Designing a nanobody against a SnoaL-like domain-containing protein

The target was a SnoaL-like domain-containing protein from Actinomycetota.

Target sequence: MGRDAVTGWVERYEQAWRAQDVDGLDRLFAEDARYLRSPYDPEPLEGLDAIRGFWADPTPFTMTAAVIAADGPDAVVRVEVRYGGDKPQEYRDLWVLRFGPDGRAELFEEWAYWPEKTYTVAE

Starting nanobody, numbered sequentially along the chain: QVQLQESGGGLVQAGGSLRLSCVASGRTISDWLMVWFRQAPGKERKFVAAIRDGYTSYAESVKGRFTISRDNAKNTVHLQMNSLKPEDTAVYYCHSREDWFSRGYWGKGTQVTVSS

Predicted starting complex, target first:
């Protein structure tokens, strides 16, 4: 995947997210894709049905994205997301992506960080 | 800790209606995402509807038939299910999380059975 193709995929991801197009996720993710919400995700989403089952979030957001690396099937995208609403939230993220031959993601792994994020889980 | 408890499931004929409730206890979670999922036997859990800050989304298969709503005074989310079909038969779970990266909390589920 070249940088332009990765940029196009990211744009389609944002469009799907903003529209809450859960059914259309098969154009973004392979049937057997893995989605990790963190590198230590104790419950990875395995397969398109699992991704569709958790993916929806109707909260309005803004997003910026820049492809910082693209090497064969692998890419890294730097992302910043801000949620508005009653309790504003923000995070910065690295999307670590692996694409299949048809341009759908086989791996989507998030490395998100935010101002109050701790390195250990509080008891 | 947060505990979630579903109620309102049961047997209903096709075309009928049910209203599910999910009550949260332990702390106020009025600003958390609240989600209904359903799981038919031998299948994965599937998204049904979500609500946060008055914003809602629905699975395509339930749009126009189901309505999610929230009563923050009672720390409760409802799922009004109209025009029920046999394919809506499932255990319905509520789930709540503070953000996407949180594990969140799950209820124990309530059975909905729609007969033809």

All structures and outcomes described here came from computation, and none was measured.

The first design, R52K+Y55A, was predicted to bind more weakly than the starting nanobody, which remained the current lead. Both mutations lay in the binder's CDR2. Tyr55 had rested against target Pro58 and Pro60, whereas alanine reached only Pro58. Lys52, like the arginine before it, merely grazed the target. Aromatic rings stack well on prolines, so losing the tyrosine was a plausible cost, though the pair could not be separated.

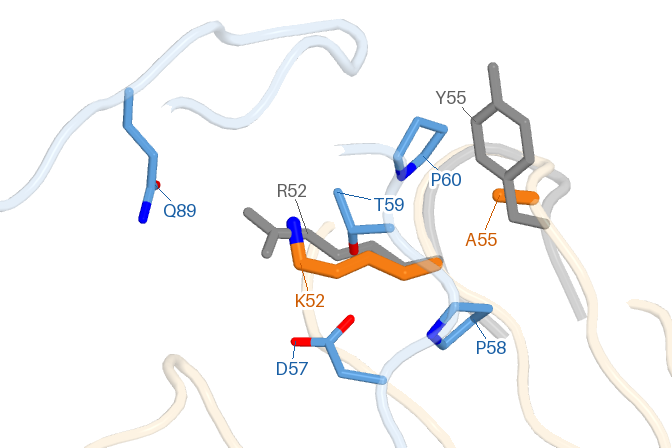
R52K+Y55A near target Asp57, Pro58, Thr59 and Pro60, with old side chains in gray, new ones in orange and target residues in blue. Throughout, dashed lines are the polar contacts of just the one model drawn; the text follows the consensus of the predictions, so the two can differ.

Following R97H+G104F in CDR3, the complex showed improved predicted binding, and this design became the current lead. Binder Arg97 had hydrogen-bonded to the backbone of target Phe54, while histidine packed against that residue. Gly104 had made no lasting contact, but phenylalanine lay against target Arg37, Leu45 and Phe54. Covering this largely nonpolar patch may have helped, although the pose also shifted and neither mutation could be credited alone.

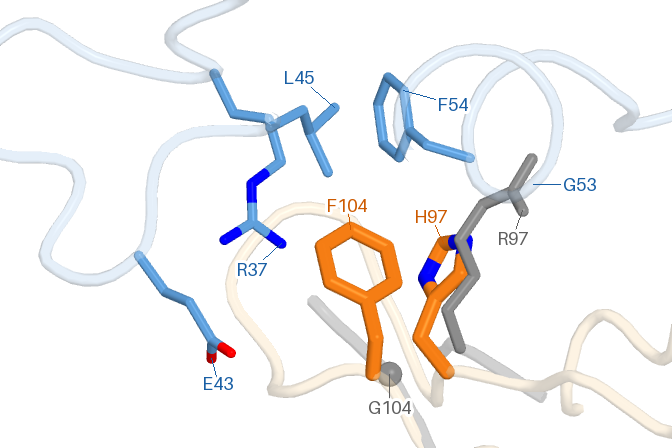
R97H+G104F near target Arg37, Leu45 and Phe54, with the old binder laid onto the new pose.

The computed binding call for L33Y in CDR1 was a loss. Binder Leu33 had touched target Ala56 and Asp57. Tyrosine added a hydrogen bond to Asp57 but gave up Ala56, and binder Arg52 lost the salt bridge it had by then formed with Asp57. The larger ring probably disturbed its neighbors at a cost that one hydrogen bond did not repay.

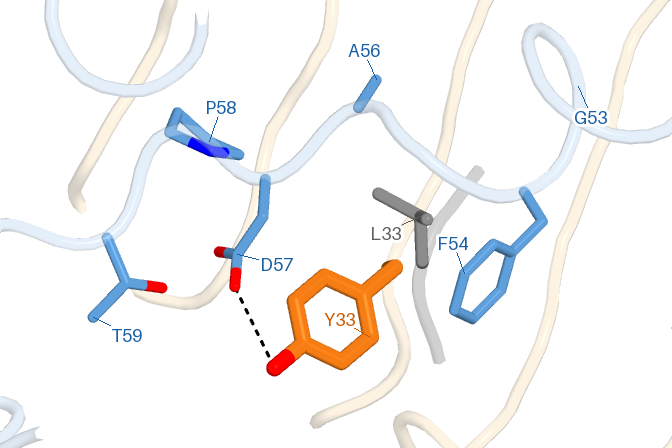
L33Y beside target Ala56 and Asp57.

The S57T+F104L variant was expected to bind more weakly than the current lead. In the binder's CDR2, Ser57 had hydrogen-bonded to target Gln20, whereas threonine only packed against Gln20 and Pro58. In CDR3, Leu104 kept target Arg37 and Leu45 but no longer reached Phe54. Either the missing polar bond or the smaller nonpolar surface could have been responsible.

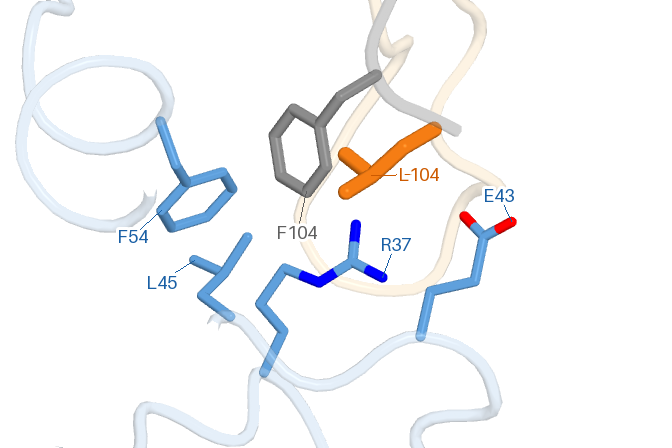
F104L with target Arg37, Leu45 and Phe54.

With Y55P, the modelled complex showed impaired binding. Proline at this binder position touched target Pro58, Thr59 and Pro60, just as tyrosine did in the current lead, so the contacts did not explain the result. Proline lacks a broad aromatic face and restricts the backbone, and either property might have mattered.

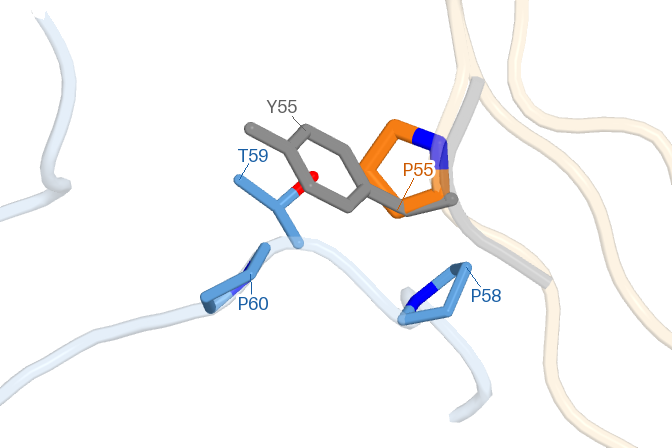
Y55P against target Pro58, Thr59 and Pro60.

For H97L+S102I, both in CDR3, the prediction was a loss of binding strength. Leu97 packed on target Phe54 as histidine had. Binder Ser102, however, had made a backbone hydrogen bond with target Arg37, which isoleucine hardly touched, and binder Trp100 also lost its hydrogen bonds and packing with Arg37. A bulky, branched residue at 102 may have displaced this stretch of loop, though a contribution from Leu97 could not be excluded.

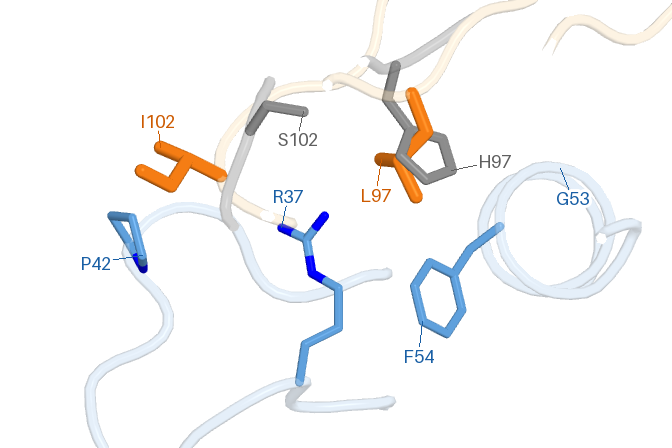
H97L+S102I near target Arg37 and Phe54.

Set against the current lead, Y55M was predicted to bind more weakly. The binder's methionine still reached target Pro58 and Pro60 but missed Thr59. Because proline had kept all three contacts and also fallen short, the likelier lesson was that this surface preferred a flat aromatic ring to other nonpolar shapes.

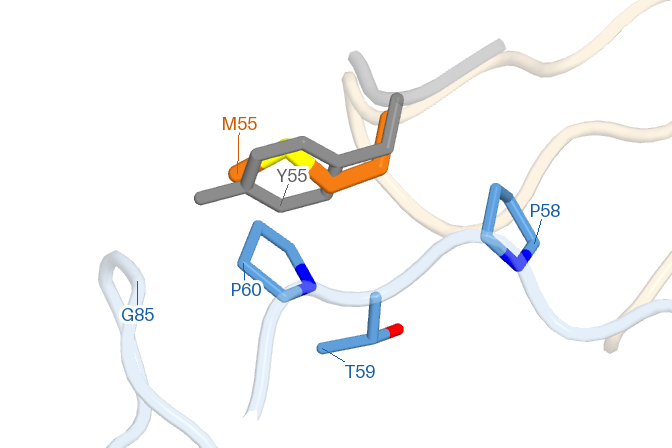
Y55M beside target Pro58, Thr59 and Pro60.

After R52T+F104W, the complex showed severely impaired predicted binding. Binder Arg52 had formed a salt bridge with target Asp57, while the short, uncharged threonine only touched Pro58 and Thr59. Trp104 kept target Leu45 and reached Ala50 but left Arg37 and Phe54, and binder Trp100 lost a hydrogen bond to the backbone of target Arg37. Both loops thus gave up contacts, and the damage could not be assigned to either alone.

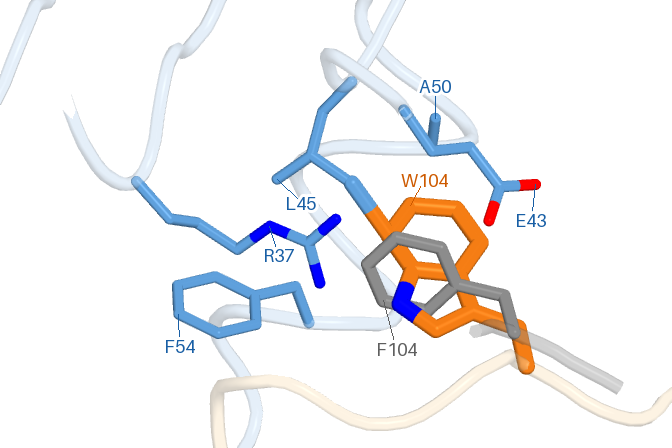
F104W among target Arg37, Leu45, Ala50 and Phe54.

The computed call for L33V was a gain in binding, and it joined R97H+G104F in the current lead. Valine kept the contact with target Asp57 and gave up Ala56. Elsewhere, binder His95 and His97 gained hydrogen bonds to the backbone of target Gly53 and Phe54, respectively, and framework Phe37 reached target Val22, although binder Ser57 lost its bond to target Gln20. Taken with the tyrosine result, this suggested that a smaller residue at 33 let the surrounding surface settle more closely.

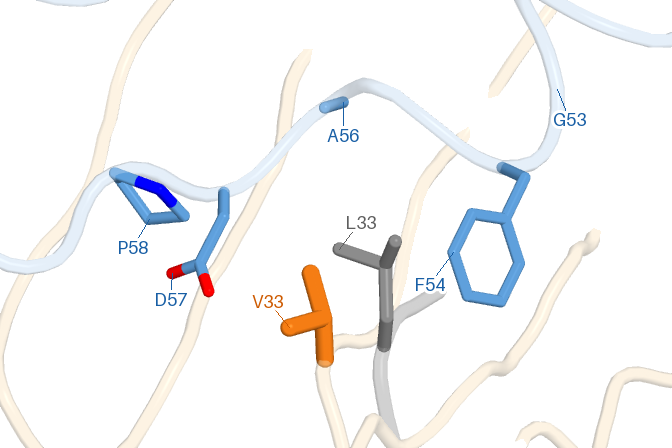
L33V near target Gly53, Phe54, Ala56 and Asp57.

The G54E+R103P variant and the current lead were predicted to bind about equally, and the pair was not kept. In the binder's CDR2, Gly54 had made no stable contact, and glutamate put a negative charge near target Asp86. In CDR3, Arg103 had only brushed target Phe54, and proline only brushed Glu43. Binder Trp100 gained contacts with target Arg37. The mutations may each have mattered little, or charge repulsion may have offset a benefit.

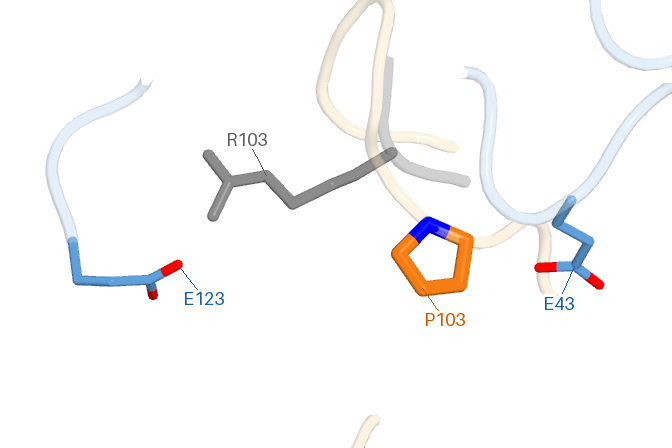
R103P with target Glu43 and Glu123.

Following R52Y+S57F in CDR2, modelled binding was greatly impaired. Binder Tyr52 packed on target Pro58 and Thr59 but could not replace the arginine's salt bridge to Asp57. Phe57 spread across target Ala19, Gln20 and Pro58, where serine had touched only Gln20, while binder His97 lost a hydrogen bond to the backbone of target Ala56. As with threonine at 52, a large loss accompanied the missing salt bridge, but again a second mutation was present.

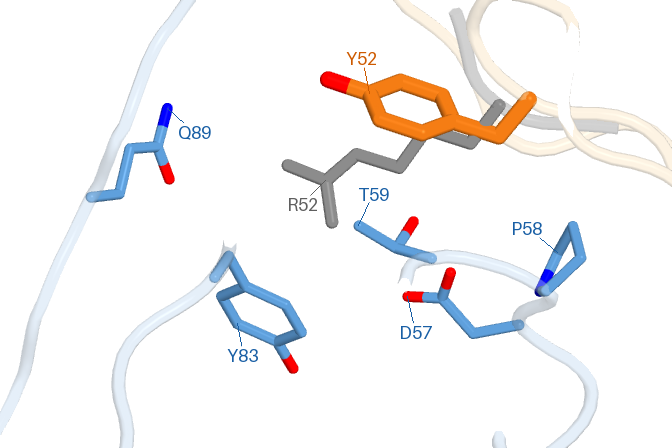
R52Y near target Asp57, Pro58 and Thr59.

The predicted call for D99F+R103Y in CDR3 was a loss. Binder Asp99 had touched target Trp114 and sat near the similarly charged Asp57. Phenylalanine removed that repulsion and packed against target Tyr83, Gln89 and Trp114. Tyr103 found no stable partner, and binder Trp100 lost contact with target Glu116. These changes looked mostly favorable and did not readily explain the outcome.

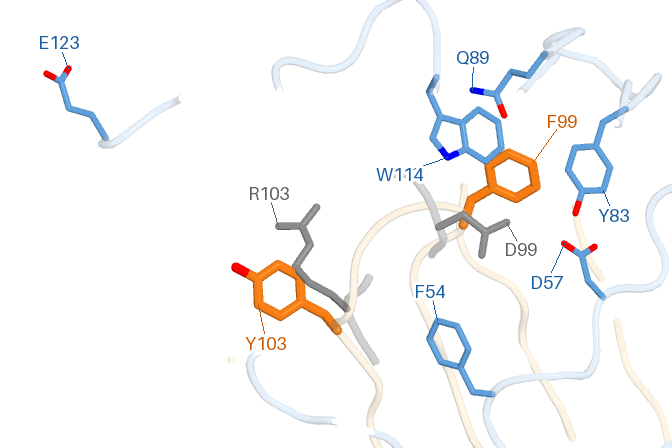
D99F+R103Y with target Asp57, Tyr83, Gln89 and Trp114.

The S57R+H95R variant was expected to bind far more weakly than the current lead. Binder Arg57 added a hydrogen bond to the backbone of target Gln20. In CDR3, Arg95 kept the histidine's bond to the backbone of target Gly53 but not its packing there. The pose shifted, and the framework suffered: binder Phe37 left target Val22 and Arg52, and binder Glu44 lost its salt bridge to that same arginine. One or both long side chains probably did not fit the earlier arrangement.

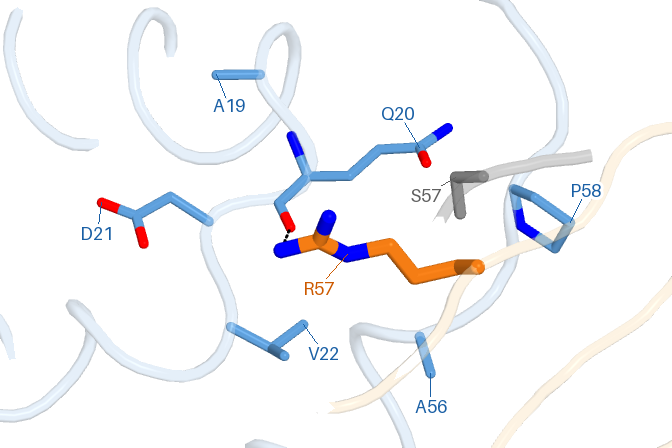
S57R near target Ala19, Gln20 and Pro58.

With E98L+R103P in CDR3, the complex showed improved computed binding, and both mutations entered the current lead. Binder Glu98 and Arg103 had only skimmed target Phe54, and neither replacement made a lasting contact. Instead, binder His97 gained a hydrogen bond to the backbone of target Gly53, Trp100 gained packing on target Arg37 and Tyr91, and Asp99 was no longer close to target Asp57. The effect was probably indirect, through loop shape. R103P had brought no net gain alongside G54E, but neither of the present mutations was tested alone.

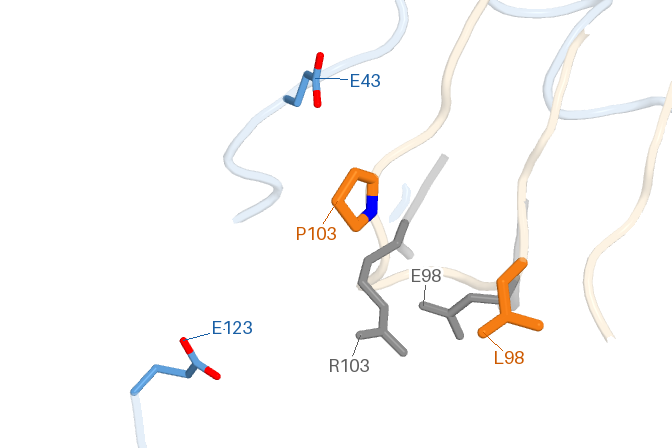
E98L+R103P with target Glu43 and Glu123.

For Y55R+S102T, the predicted binding call was a loss. Binder Arg55 touched only target Pro60, leaving Pro58 and Thr59, consistent with a preference for an aromatic ring there. Thr102, like isoleucine earlier, lost the serine's backbone hydrogen bond with target Arg37. Both replacements branch close to the backbone, which may not have suited this part of CDR3, though neither was tried by itself.

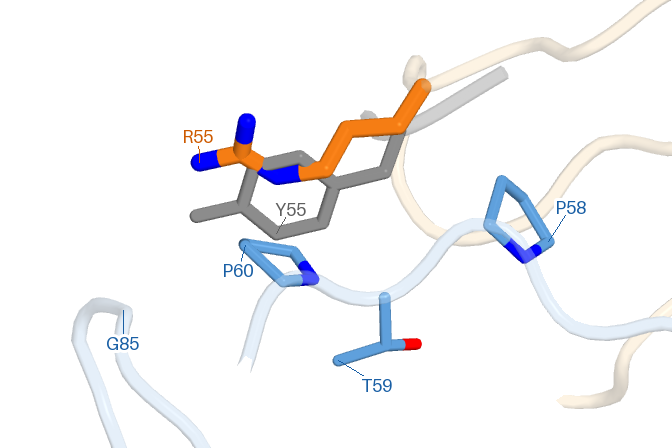
Y55R beside target Pro58, Thr59 and Pro60.

The V35Y+W100I variant was predicted to bind far more weakly than the current lead. In CDR1, Tyr35 kept valine's contact with target Ala56 and added hydrogen bonds to the backbone of Phe54 and Ala56. Binder Trp100 had packed among target Arg37, Tyr91, Glu110 and Trp114 and hydrogen-bonded to Glu110, whereas isoleucine touched only Phe54. Losing the large ring and its hydrogen-bond donor was a likely cause, but the added bulk at 35 may also have hurt, since framework contacts with target Val22 and Asp23 disappeared.

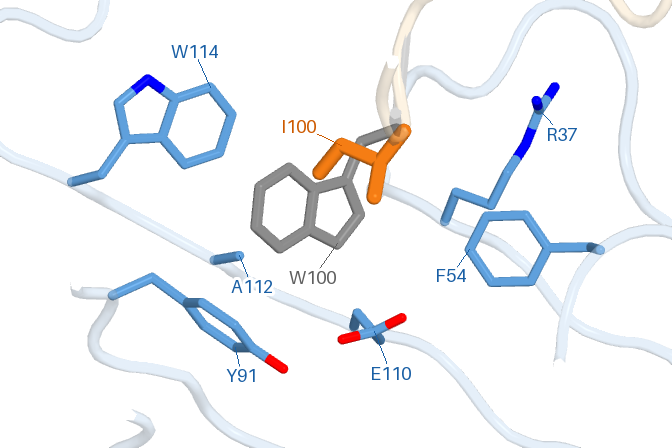
W100I with target Arg37, Phe54, Tyr91, Glu110 and Trp114.

The best design overall therefore carried L33V+R97H+E98L+R103P+G104F. It was predicted to bind far better than the starting nanobody, and its interface was modelled with confidence.

Final sequence: QVQLQESGGGLVQAGGSLRLSCVASGRTISDWVMVWFRQAPGKERKFVAAIRDGYTSYAESVKGRFTISRDNAKNTVHLQMNSLKPEDTAVYYCHSHLDWFSPFYWGKGTQVTVSS

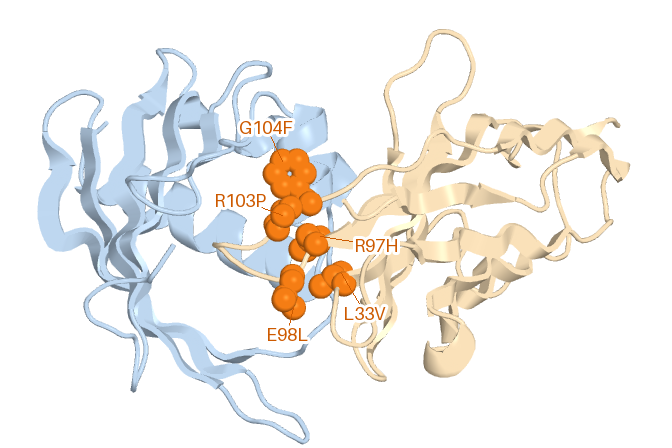
The whole final complex, with the target in pale blue, the binder in pale orange and side chains that differ from the start as orange spheres.

For this target, the predictions favored a CDR3 with tryptophan at 100, lying among target Arg37, Tyr91, Glu110 and Trp114, serine at 102 for the backbone bond with Arg37, and phenylalanine at 104 over Arg37, Glu43 and Leu45. Histidines at binder positions 95 and 97 suited the target backbone around Gly53 and Phe54, and leucine at 98 with proline at 103 appeared to support the loop. In CDR2, the predictions favored arginine at 52 opposite target Asp57, tyrosine at 55 across target Pro58, Thr59 and Pro60, and a small serine at 57. A compact valine was preferred at 33, while framework Phe37 and Phe47 covered target Val22 and Glu44 paired with target Arg52.

The predictions argued against bulk at binder positions 33 and 57, nonaromatic residues at 55, branching at 102, and giving up the charge at 52 or the ring at 100. Only positions 33 and 55 were tested singly, so the other preferences were less certain. Throughout, a new hydrogen bond or extra packing did not guarantee a predicted gain, especially when established contacts were lost.